Reading a nanobody's interface with a Pseudomonas lipoprotein

The starting design is a 124-residue nanobody that rests its CDR2 and CDR3 loops on the strands and neighbouring loops of a putative lipoprotein from Pseudomonas. Every structure here is a prediction, and every effect on binding is judged from those models, not measured. Residues are numbered sequentially along each chain, not by an antibody scheme.

The target, possibly one domain of the protein: MHVNGNKPAWNVNVSGKGMVLEREGLAPLALPYVEEKLPDGSFSVSSEANNQRIEIWVAPQRCVDSVNGSVQHLTAELRINGQAQRGCGYYGGSRDE

The starting nanobody: QVQLVESGGGLVQPGGSLRLSCAASGFTYSFPAMAWFRQAPGKEREGVSWLSLIFGSPTYVDSVKDRFTISRHNANNTVYLQMNMLKPEDTAIYYCAAETRYRSGGPDIYVDYWGQGTQVTVSS

A model of the two together, with the target as the first chain:
Amino acid sequence: MHVNGNKPAWNVNVSGKGMVLEREGLAPLALPYVEEKLPDGSFSVSSEANNQRIEIWVAPQRCVDSVNGSVQHLTAELRINGQAQRGCGYYGGSRDE
Amino acid sequence: QVQLVESGGGLVQPGGSLRLSCAASGFTYSFPAMAWFRQAPGKEREGVSWLSLIFGSPTYVDSVKDRFTISRHNANNTVYLQMNMLKPEDTAIYYCAAETRYRSGGPDIYVDYWGQGTQVTVSS
């Protein structure tokens, strides 16, 4: 699964190997994660790093990429210590799995 | 055809409370988010609070944090703003806003529809 957002730019790749978070101007984080399924077909993945709780919330709803205008099939939200950042996503493996 | 109708404004003393409501009508789909904005005389319209209707995530600007609470009706596109410990600086026209398409970009929403506004006046 891949999700990304803008203002600021960030992206997350979630696979069987773990979760990789990249943020503009910060070093990448490669983390283990816990997945939780939600009643409406939504789910979350969560981890912790440097005393920060990191969550990705995902719903199977259309999302418009604010930079290129493309429509993605997943609506996403990155939460770091409860601070939410909007994102879009799609299913698919990392090229480097 | 989409209409957002605000209610619950009025005159209140400093330290008082008001609850604003925004009812949406004339639509066939759920909004991804709804929000409250305000505009004081001679100032630009500013965001106050946002609610994701997809994830339930509230957002507040720092000046109203811990005093205002955004919430929704469980079954429809109605949002509320509970305003506690009101100050004279909260005096403004409060506008409801709605987004029709979820967009990936910061914490901000892209407003597609505006309400007509409801006046809130905080004065002794």

In CDR2, Ile54 lies against the target's Gln61 and Thr75, Phe55 covers a patch including Trp57, Val58 and Ala59, and Ser57 hydrogen bonds to Glu77 and Arg79. In CDR3, Glu99 forms a salt bridge with the target's Arg86, and Tyr102 rests on Cys63, Thr75 and Arg86. The backbone of binder residues 102, 104 and 106 pairs with the target's backbone. Each step modifies the best design so far and is compared with it.

What happens with Ile54→Leu + Glu99→Asp + Pro107→Lys? The variant scores far below the starting design. It has no reliable modelled placement, so there are no new contacts to read. A shorter acid might struggle to reach the target's Arg86, and losing proline might loosen CDR3, but the three substitutions cannot be separated.

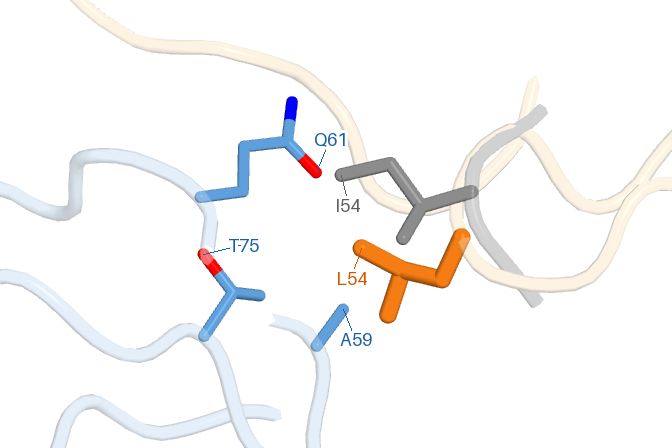
Ile54→Leu near the target's Ala59, Gln61 and Thr75, with the old side chain gray, the new one orange and target residues blue. Each close-up shows one of several predicted models, with close polar atoms joined by dashes; only those that persist from model to model count as bonds in the text.

How does Tyr102→Leu fare alone? It is a much poorer predicted binder. Tyrosine lies on the target's Cys63, Thr75 and Arg86 and hydrogen bonds to the backbone of Ala76, while the leucine variant finds no convincing pose. Branched leucine may fit this partly polar site badly.

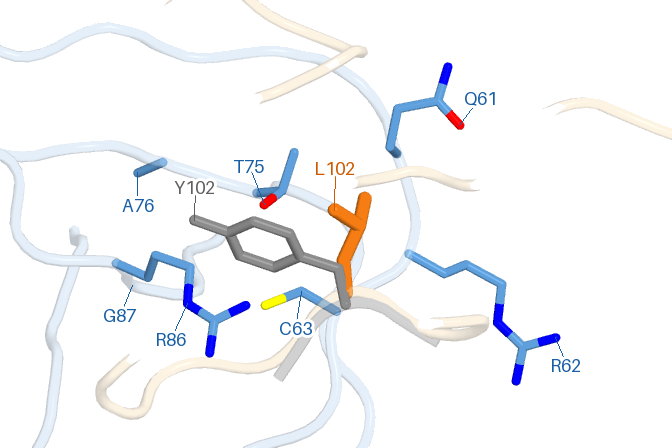
Tyr102→Leu among target residues including Cys63, Thr75, Ala76 and Arg86.

And Glu99→Asp + Ile109→Asp? This pair scores below the starting design. Asp109 gains a salt bridge with the target's Lys7, but Asp99, one carbon shorter than glutamate, loses the bridge to Arg86. The loss plausibly outweighs the gain, although bonds around the binder's Ser104 also rearrange.

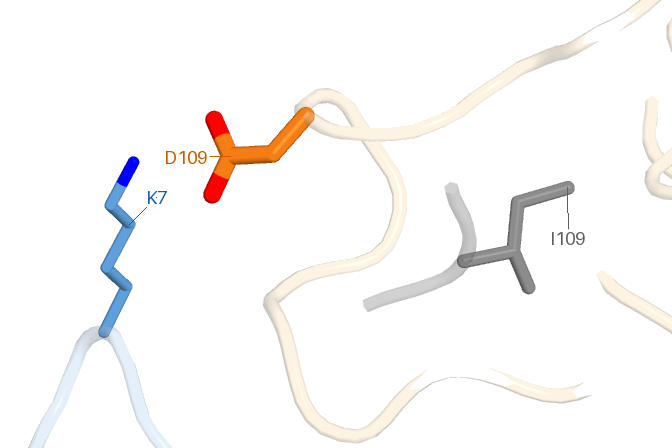
Ile109→Asp beside the target's Lys7, with the old binder laid onto the new pose.

What does Gly106→Tyr do? It scores about level with the starting design. Glycine's backbone bonds to the target's Asn6 and Arg86 disappear, and tyrosine only grazes Asn6, Lys7, Ala84 and Gln85. Those bonds seem dispensable here, and the ring adds little.

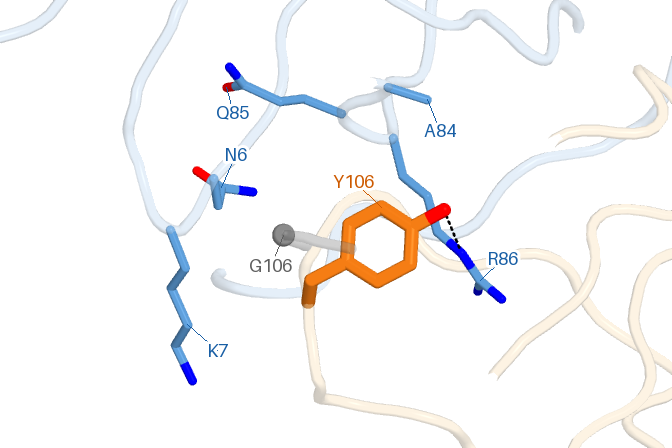
Gly106→Tyr near the target's Asn6, Lys7, Ala84, Gln85 and Arg86.

What about Ser52→Leu + Ile54→Ala + Asp108→Asn? The result is a far poorer predicted binder, with no dependable pose. Ser52 and Asp108 only brush the target to begin with, whereas alanine removes most of the side chain that meets its Gln61 and Thr75. That is one possible cause among three.

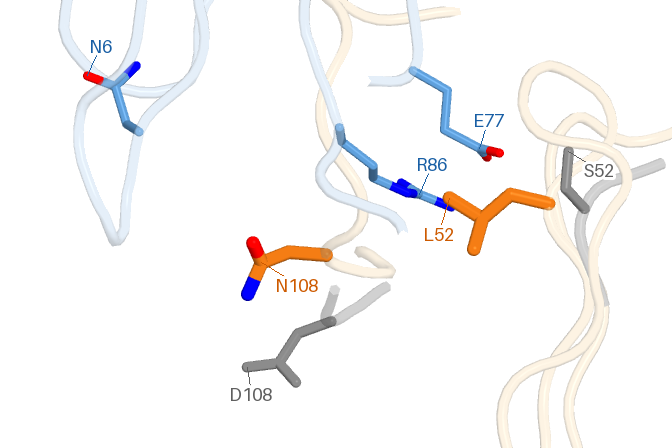
Asp108→Asn and Ser52→Leu near the target's Asn6, Glu77 and Arg86, with the variant laid onto the earlier pose.

How does Ser52→Phe + Pro107→Gly compare? It scores far below the starting design. Phe52 reaches the target's Arg86, but Gly107 makes no lasting contact and the whole binder shifts. Ile54 leaves the target's Gln61, and Phe55 leaves Trp57 and Val58. Exchanging rigid proline for flexible glycine may unsettle CDR3, though the pair does not isolate this.

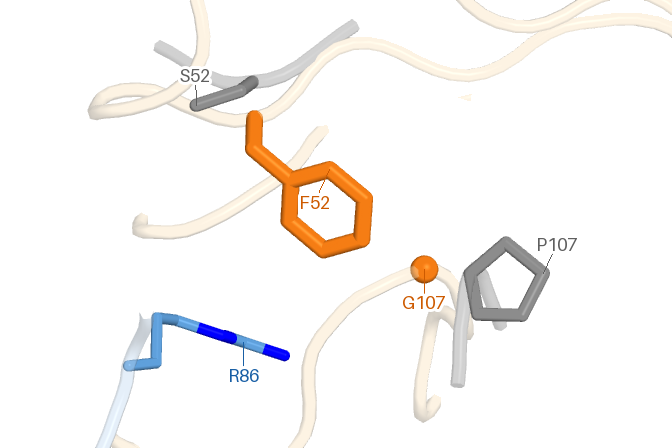
Ser52→Phe and Pro107→Gly with the target's Arg86, the old binder laid onto the new pose.

What follows from Gly105→Lys? This is a much poorer predicted binder, and the model cannot place it with confidence. Glycine sits in light contact with the target's Asn6, Ser66 and Arg86. The loop may need its small size or unusual backbone freedom, and lysine also brings a positive charge near an arginine.

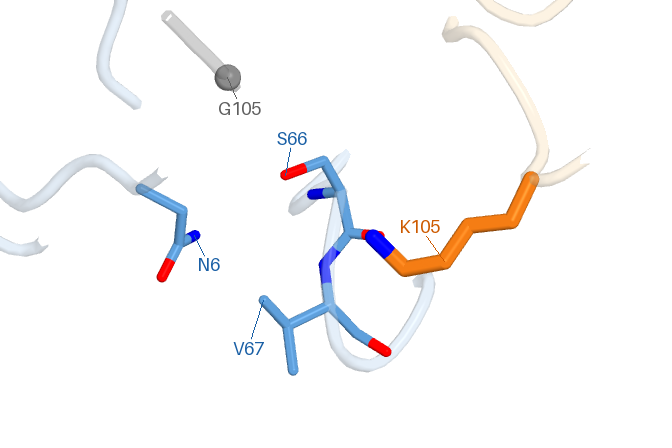
Gly105→Lys near the target's Asn6, Ser66 and Val67, with the variant laid onto the earlier pose.

Where does Pro32→Ala + Ser52→Phe + Arg101→Gln land? It scores above the starting design, and all three substitutions carry forward. Phe52 lies against the target's Arg86, whose flat charged group suits an aromatic ring. Gln101 keeps arginine's contact with the target's Val64, and position 32 stays clear of the interface. CDR3 also gains hydrogen bonds to the target's Asn6 and Arg86. Phe52 cannot take sole credit, especially since it also appears in a variant that fares badly.

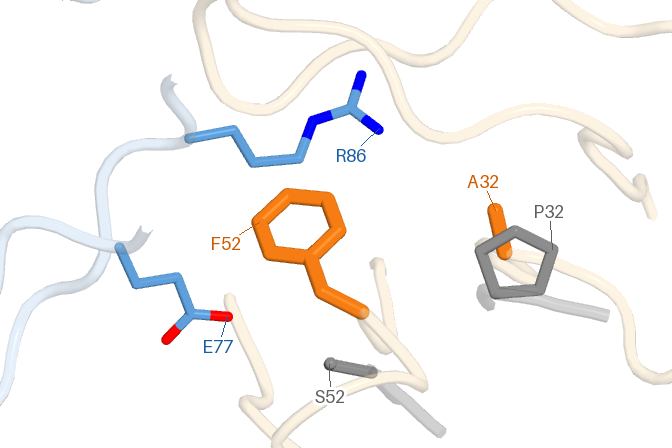
Ser52→Phe and Pro32→Ala, shown with the target's Glu77 and Arg86.

From this new base, what of Phe55→Tyr + Ser57→Lys + Gly106→Phe? The variant scores far below the best design so far. Tyr55 adds hydrogen bonds around the target's Thr75 but loses Val58. Lys57 gives up the bonds to Glu77 and Arg79, and Phe106 trades a backbone bond to Asn6 for contact with Gln85. The new bonds apparently fail to repay these losses.

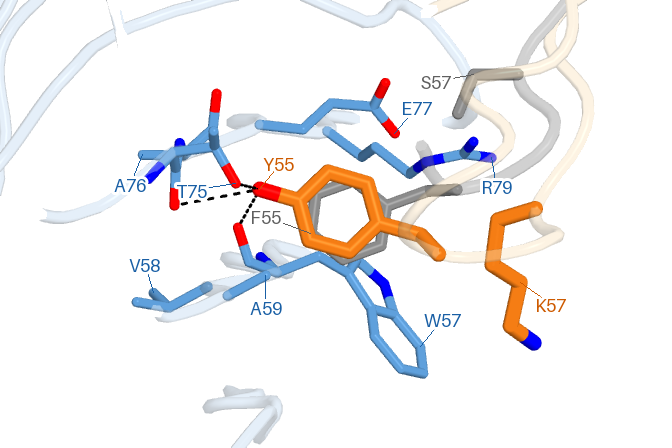
Phe55→Tyr and Ser57→Lys against the target's Trp57 to Ala59, Thr75 to Glu77, and Arg79.

What happens with Tyr102→Ser + Ser104→Gly? The pair scores roughly the same as the best design so far and is not kept. Side-chain contacts with the target's Cys63, Thr75, Arg86, Gly87 and Cys88 vanish, yet both positions retain backbone bonds to Val64. This suggests that backbone pairing does much of the work. It also means the earlier leucine result, on a different background, does not show that position 102 must be aromatic.

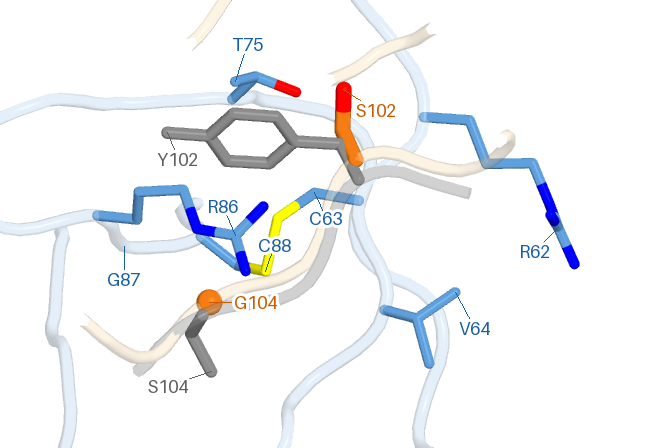
Ser104→Gly and Tyr102→Ser near target residues including Cys63, Val64, Thr75, Arg86 and Cys88.

How does Ile54→Leu do by itself? It is a better predicted binder and becomes the best design so far. Leucine keeps the target's Gln61 and Thr75 and also reaches Ala59, probably because it branches farther from the backbone. The binder's Tyr102 moves toward Gln61, leaving Cys63, Ala76 and Arg86. A substitution from an unsuccessful trio can therefore help in another setting.

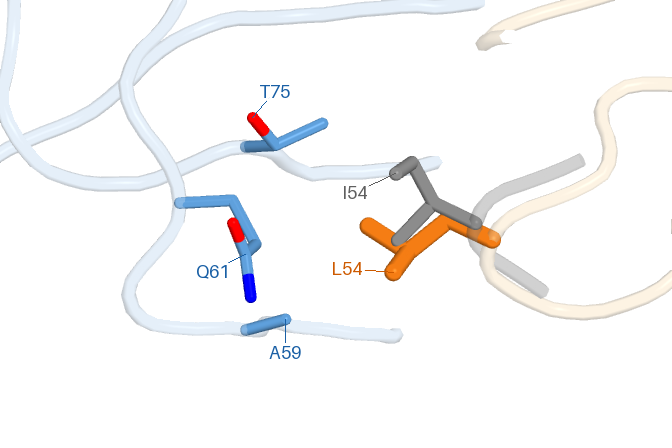
Ile54→Leu against the target's Ala59, Gln61 and Thr75.

And Ser57→Thr? It scores about even with the best design so far, so serine stays. Threonine preserves the hydroxyl and its bonds to the target's Glu77 and Arg79. Its extra methyl group adds contact with Glu77 to no evident benefit.

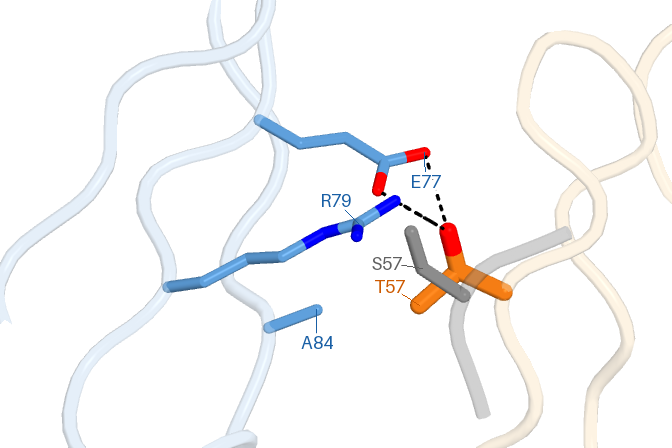
Ser57→Thr beside the target's Glu77, Arg79 and Ala84.

What does Ser104→Phe bring? It makes a far poorer predicted binder. The ring touches many target residues, including Asn4, Gly5, Asn6, Asp65 and Arg86. However, serine's side-chain hydrogen bonds go, as does the backbone bond from the binder's Gly105 to Arg86. A bulky nonpolar group probably crowds this polar niche.

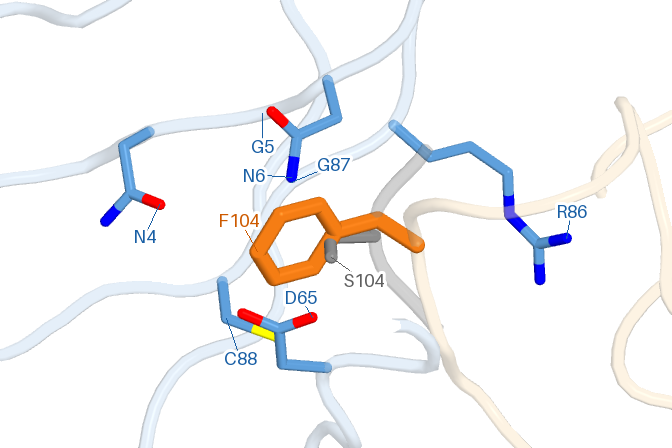
Ser104→Phe among the target's Asn4 to Asn6, Asp65, and Arg86 to Cys88.

How does Ser57→Glu + Asp108→Gln fare? It scores far below the best design so far. Glu57 forms a salt bridge with the target's Arg79 but loses the bond to Glu77, which now has a like charge nearby. Gln108 loses the backbone bond to Arg86. Either loss could matter.

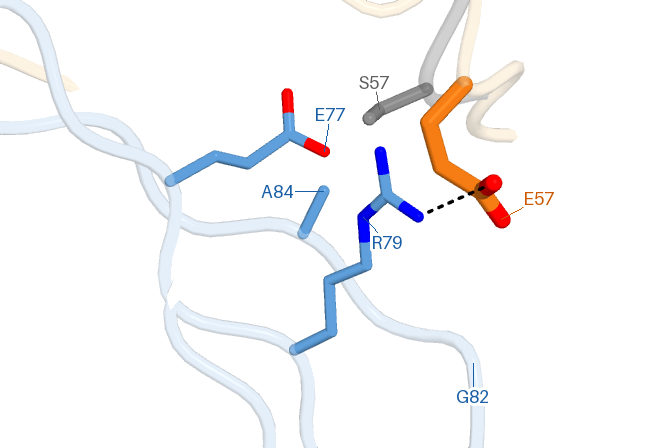
Ser57→Glu near the target's Glu77, Arg79, Gly82 and Ala84.

What about Phe55→Arg + Ser57→Val? This is a much poorer predicted binder. Arg55 keeps the target's Trp57 but abandons Val58, Ala59 and Glu77, and puts positive charge close to Arg79. Valine resembles threonine in shape but has no hydroxyl to bond with Glu77 and Arg79. Both changes plausibly contribute.

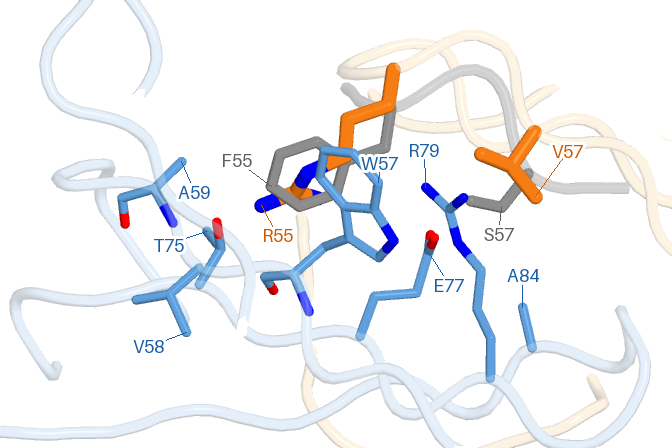
Phe55→Arg and Ser57→Val near target residues including Trp57, Ala59, Glu77 and Arg79.

Where does Ser57→Gly + Tyr102→Lys come out? Far below the best design so far. Gly57 loses steady contact with the target. Lys102 keeps the backbone bond to its Val64 and hydrogen bonds to Gln61, while the binder's Leu54 loses Gln61. The missing hydroxyl at 57 is again a suspect, though lysine may share the blame.

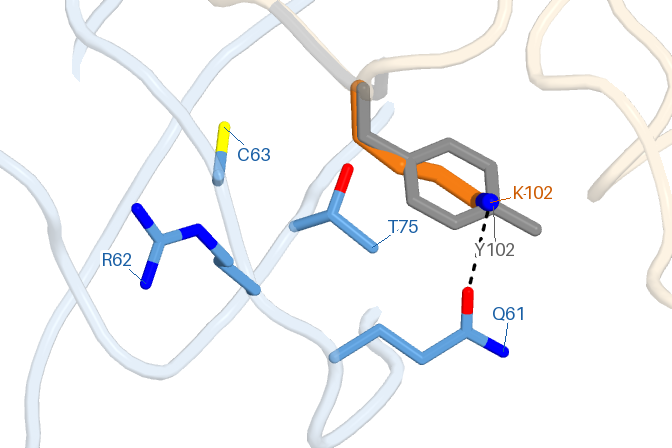
Tyr102→Lys beside the target's Gln61, Arg62, Cys63 and Thr75.

What does Ser57→Lys do alone? It scores below the best design so far. Lysine lies along the target's Arg79 and Ala84 and bonds to the backbone of Gly82, giving up serine's bonds to Glu77 and Arg79. This isolated change supports the inference that a short hydroxyl, able both to donate and to accept hydrogen bonds, suits that oppositely charged pair.

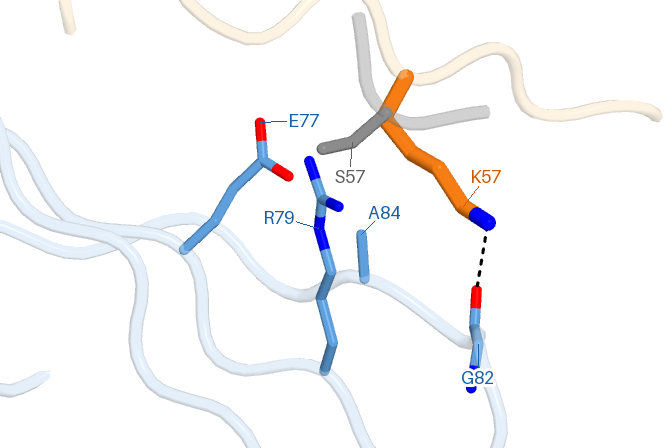
Ser57→Lys near the target's Glu77, Arg79, Gly82 and Ala84.

How does Ser104→Asn + Ile109→Asp compare? It is a better predicted binder, and both substitutions carry forward. Asn104 no longer pairs with the target's Val64 but hydrogen bonds to Asn4, Asp65 and Ser66, as befits a small amide in polar surroundings. Asp109 again bridges to the target's Lys7, this time with the binder's Glu99 intact. Several CDR3 backbone bonds to Arg86 are lost, while Phe52 and Phe55 gain contacts. The credit belongs to the pair.

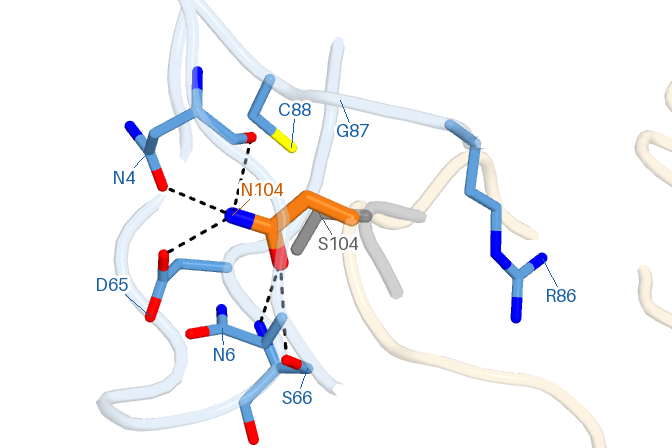
Ser104→Asn among target residues including Asn4, Asn6, Asp65 and Ser66.

What happens with Pro58→His + Arg103→Tyr? The variant scores below the best design so far. Tyr103 rests on the target's Val64 as arginine does, but His58 loses proline's backbone bond to Ala84. Phe52 also leaves the target's Glu77 and Gln85, and Phe55 leaves Ser42. Proline may help hold CDR2 in shape, though it is not tested alone.

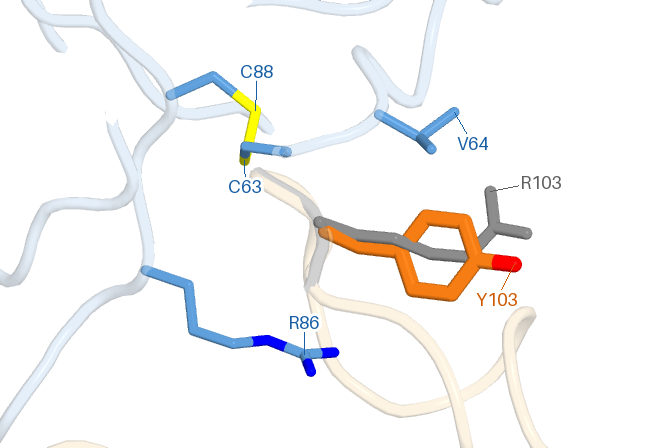
Arg103→Tyr near the target's Cys63, Val64, Arg86 and Cys88.

The best design overall carries Pro32→Ala + Ser52→Phe + Ile54→Leu + Arg101→Gln + Ser104→Asn + Ile109→Asp. It scores far above the starting design, and its interface is predicted with confidence.

Its sequence: QVQLVESGGGLVQPGGSLRLSCAASGFTYSFAAMAWFRQAPGKEREGVSWLFLLFGSPTYVDSVKDRFTISRHNANNTVYLQMNMLKPEDTAIYYCAAETQYRNGGPDDYVDYWGQGTQVTVSS

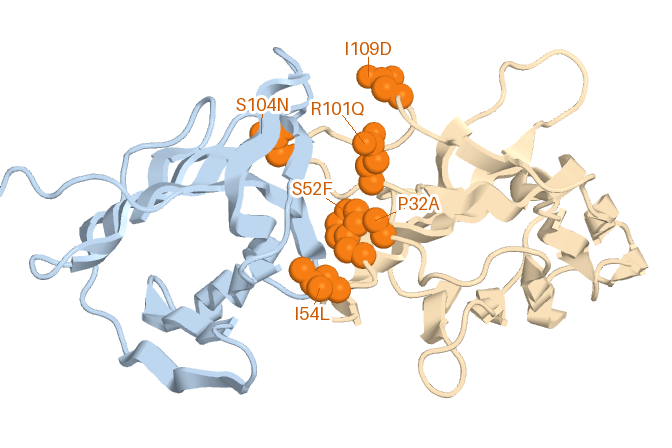
The final complex, with the target pale blue, the binder pale orange and side chains that differ from the start as orange spheres.

In CDR2, the predictions favor leucine at 54 against the target's Ala59, Gln61 and Thr75, phenylalanine at 55 over Trp57 to Ala59, and serine or threonine at 57 for Glu77 and Arg79. With less certain individual credit, they favor phenylalanine at 52 against Arg86 and proline at 58 beside Ala84.

In CDR3, they favor glutamate at 99 for the target's Arg86, backbone pairing from 102 to Val64, and glycine at 105, along with the combination of asparagine at 104 in the polar niche and aspartate at 109 for Lys7. They argue against a bulky nonpolar ring at 104, leucine at 102, lysine at 105 and losing the hydroxyl at 57. More tentatively, they discourage shortening Glu99, replacing Pro107 or putting positive charge at 55. In these models, the target rewards side chains that match its local shape and polarity over those that simply touch more of it.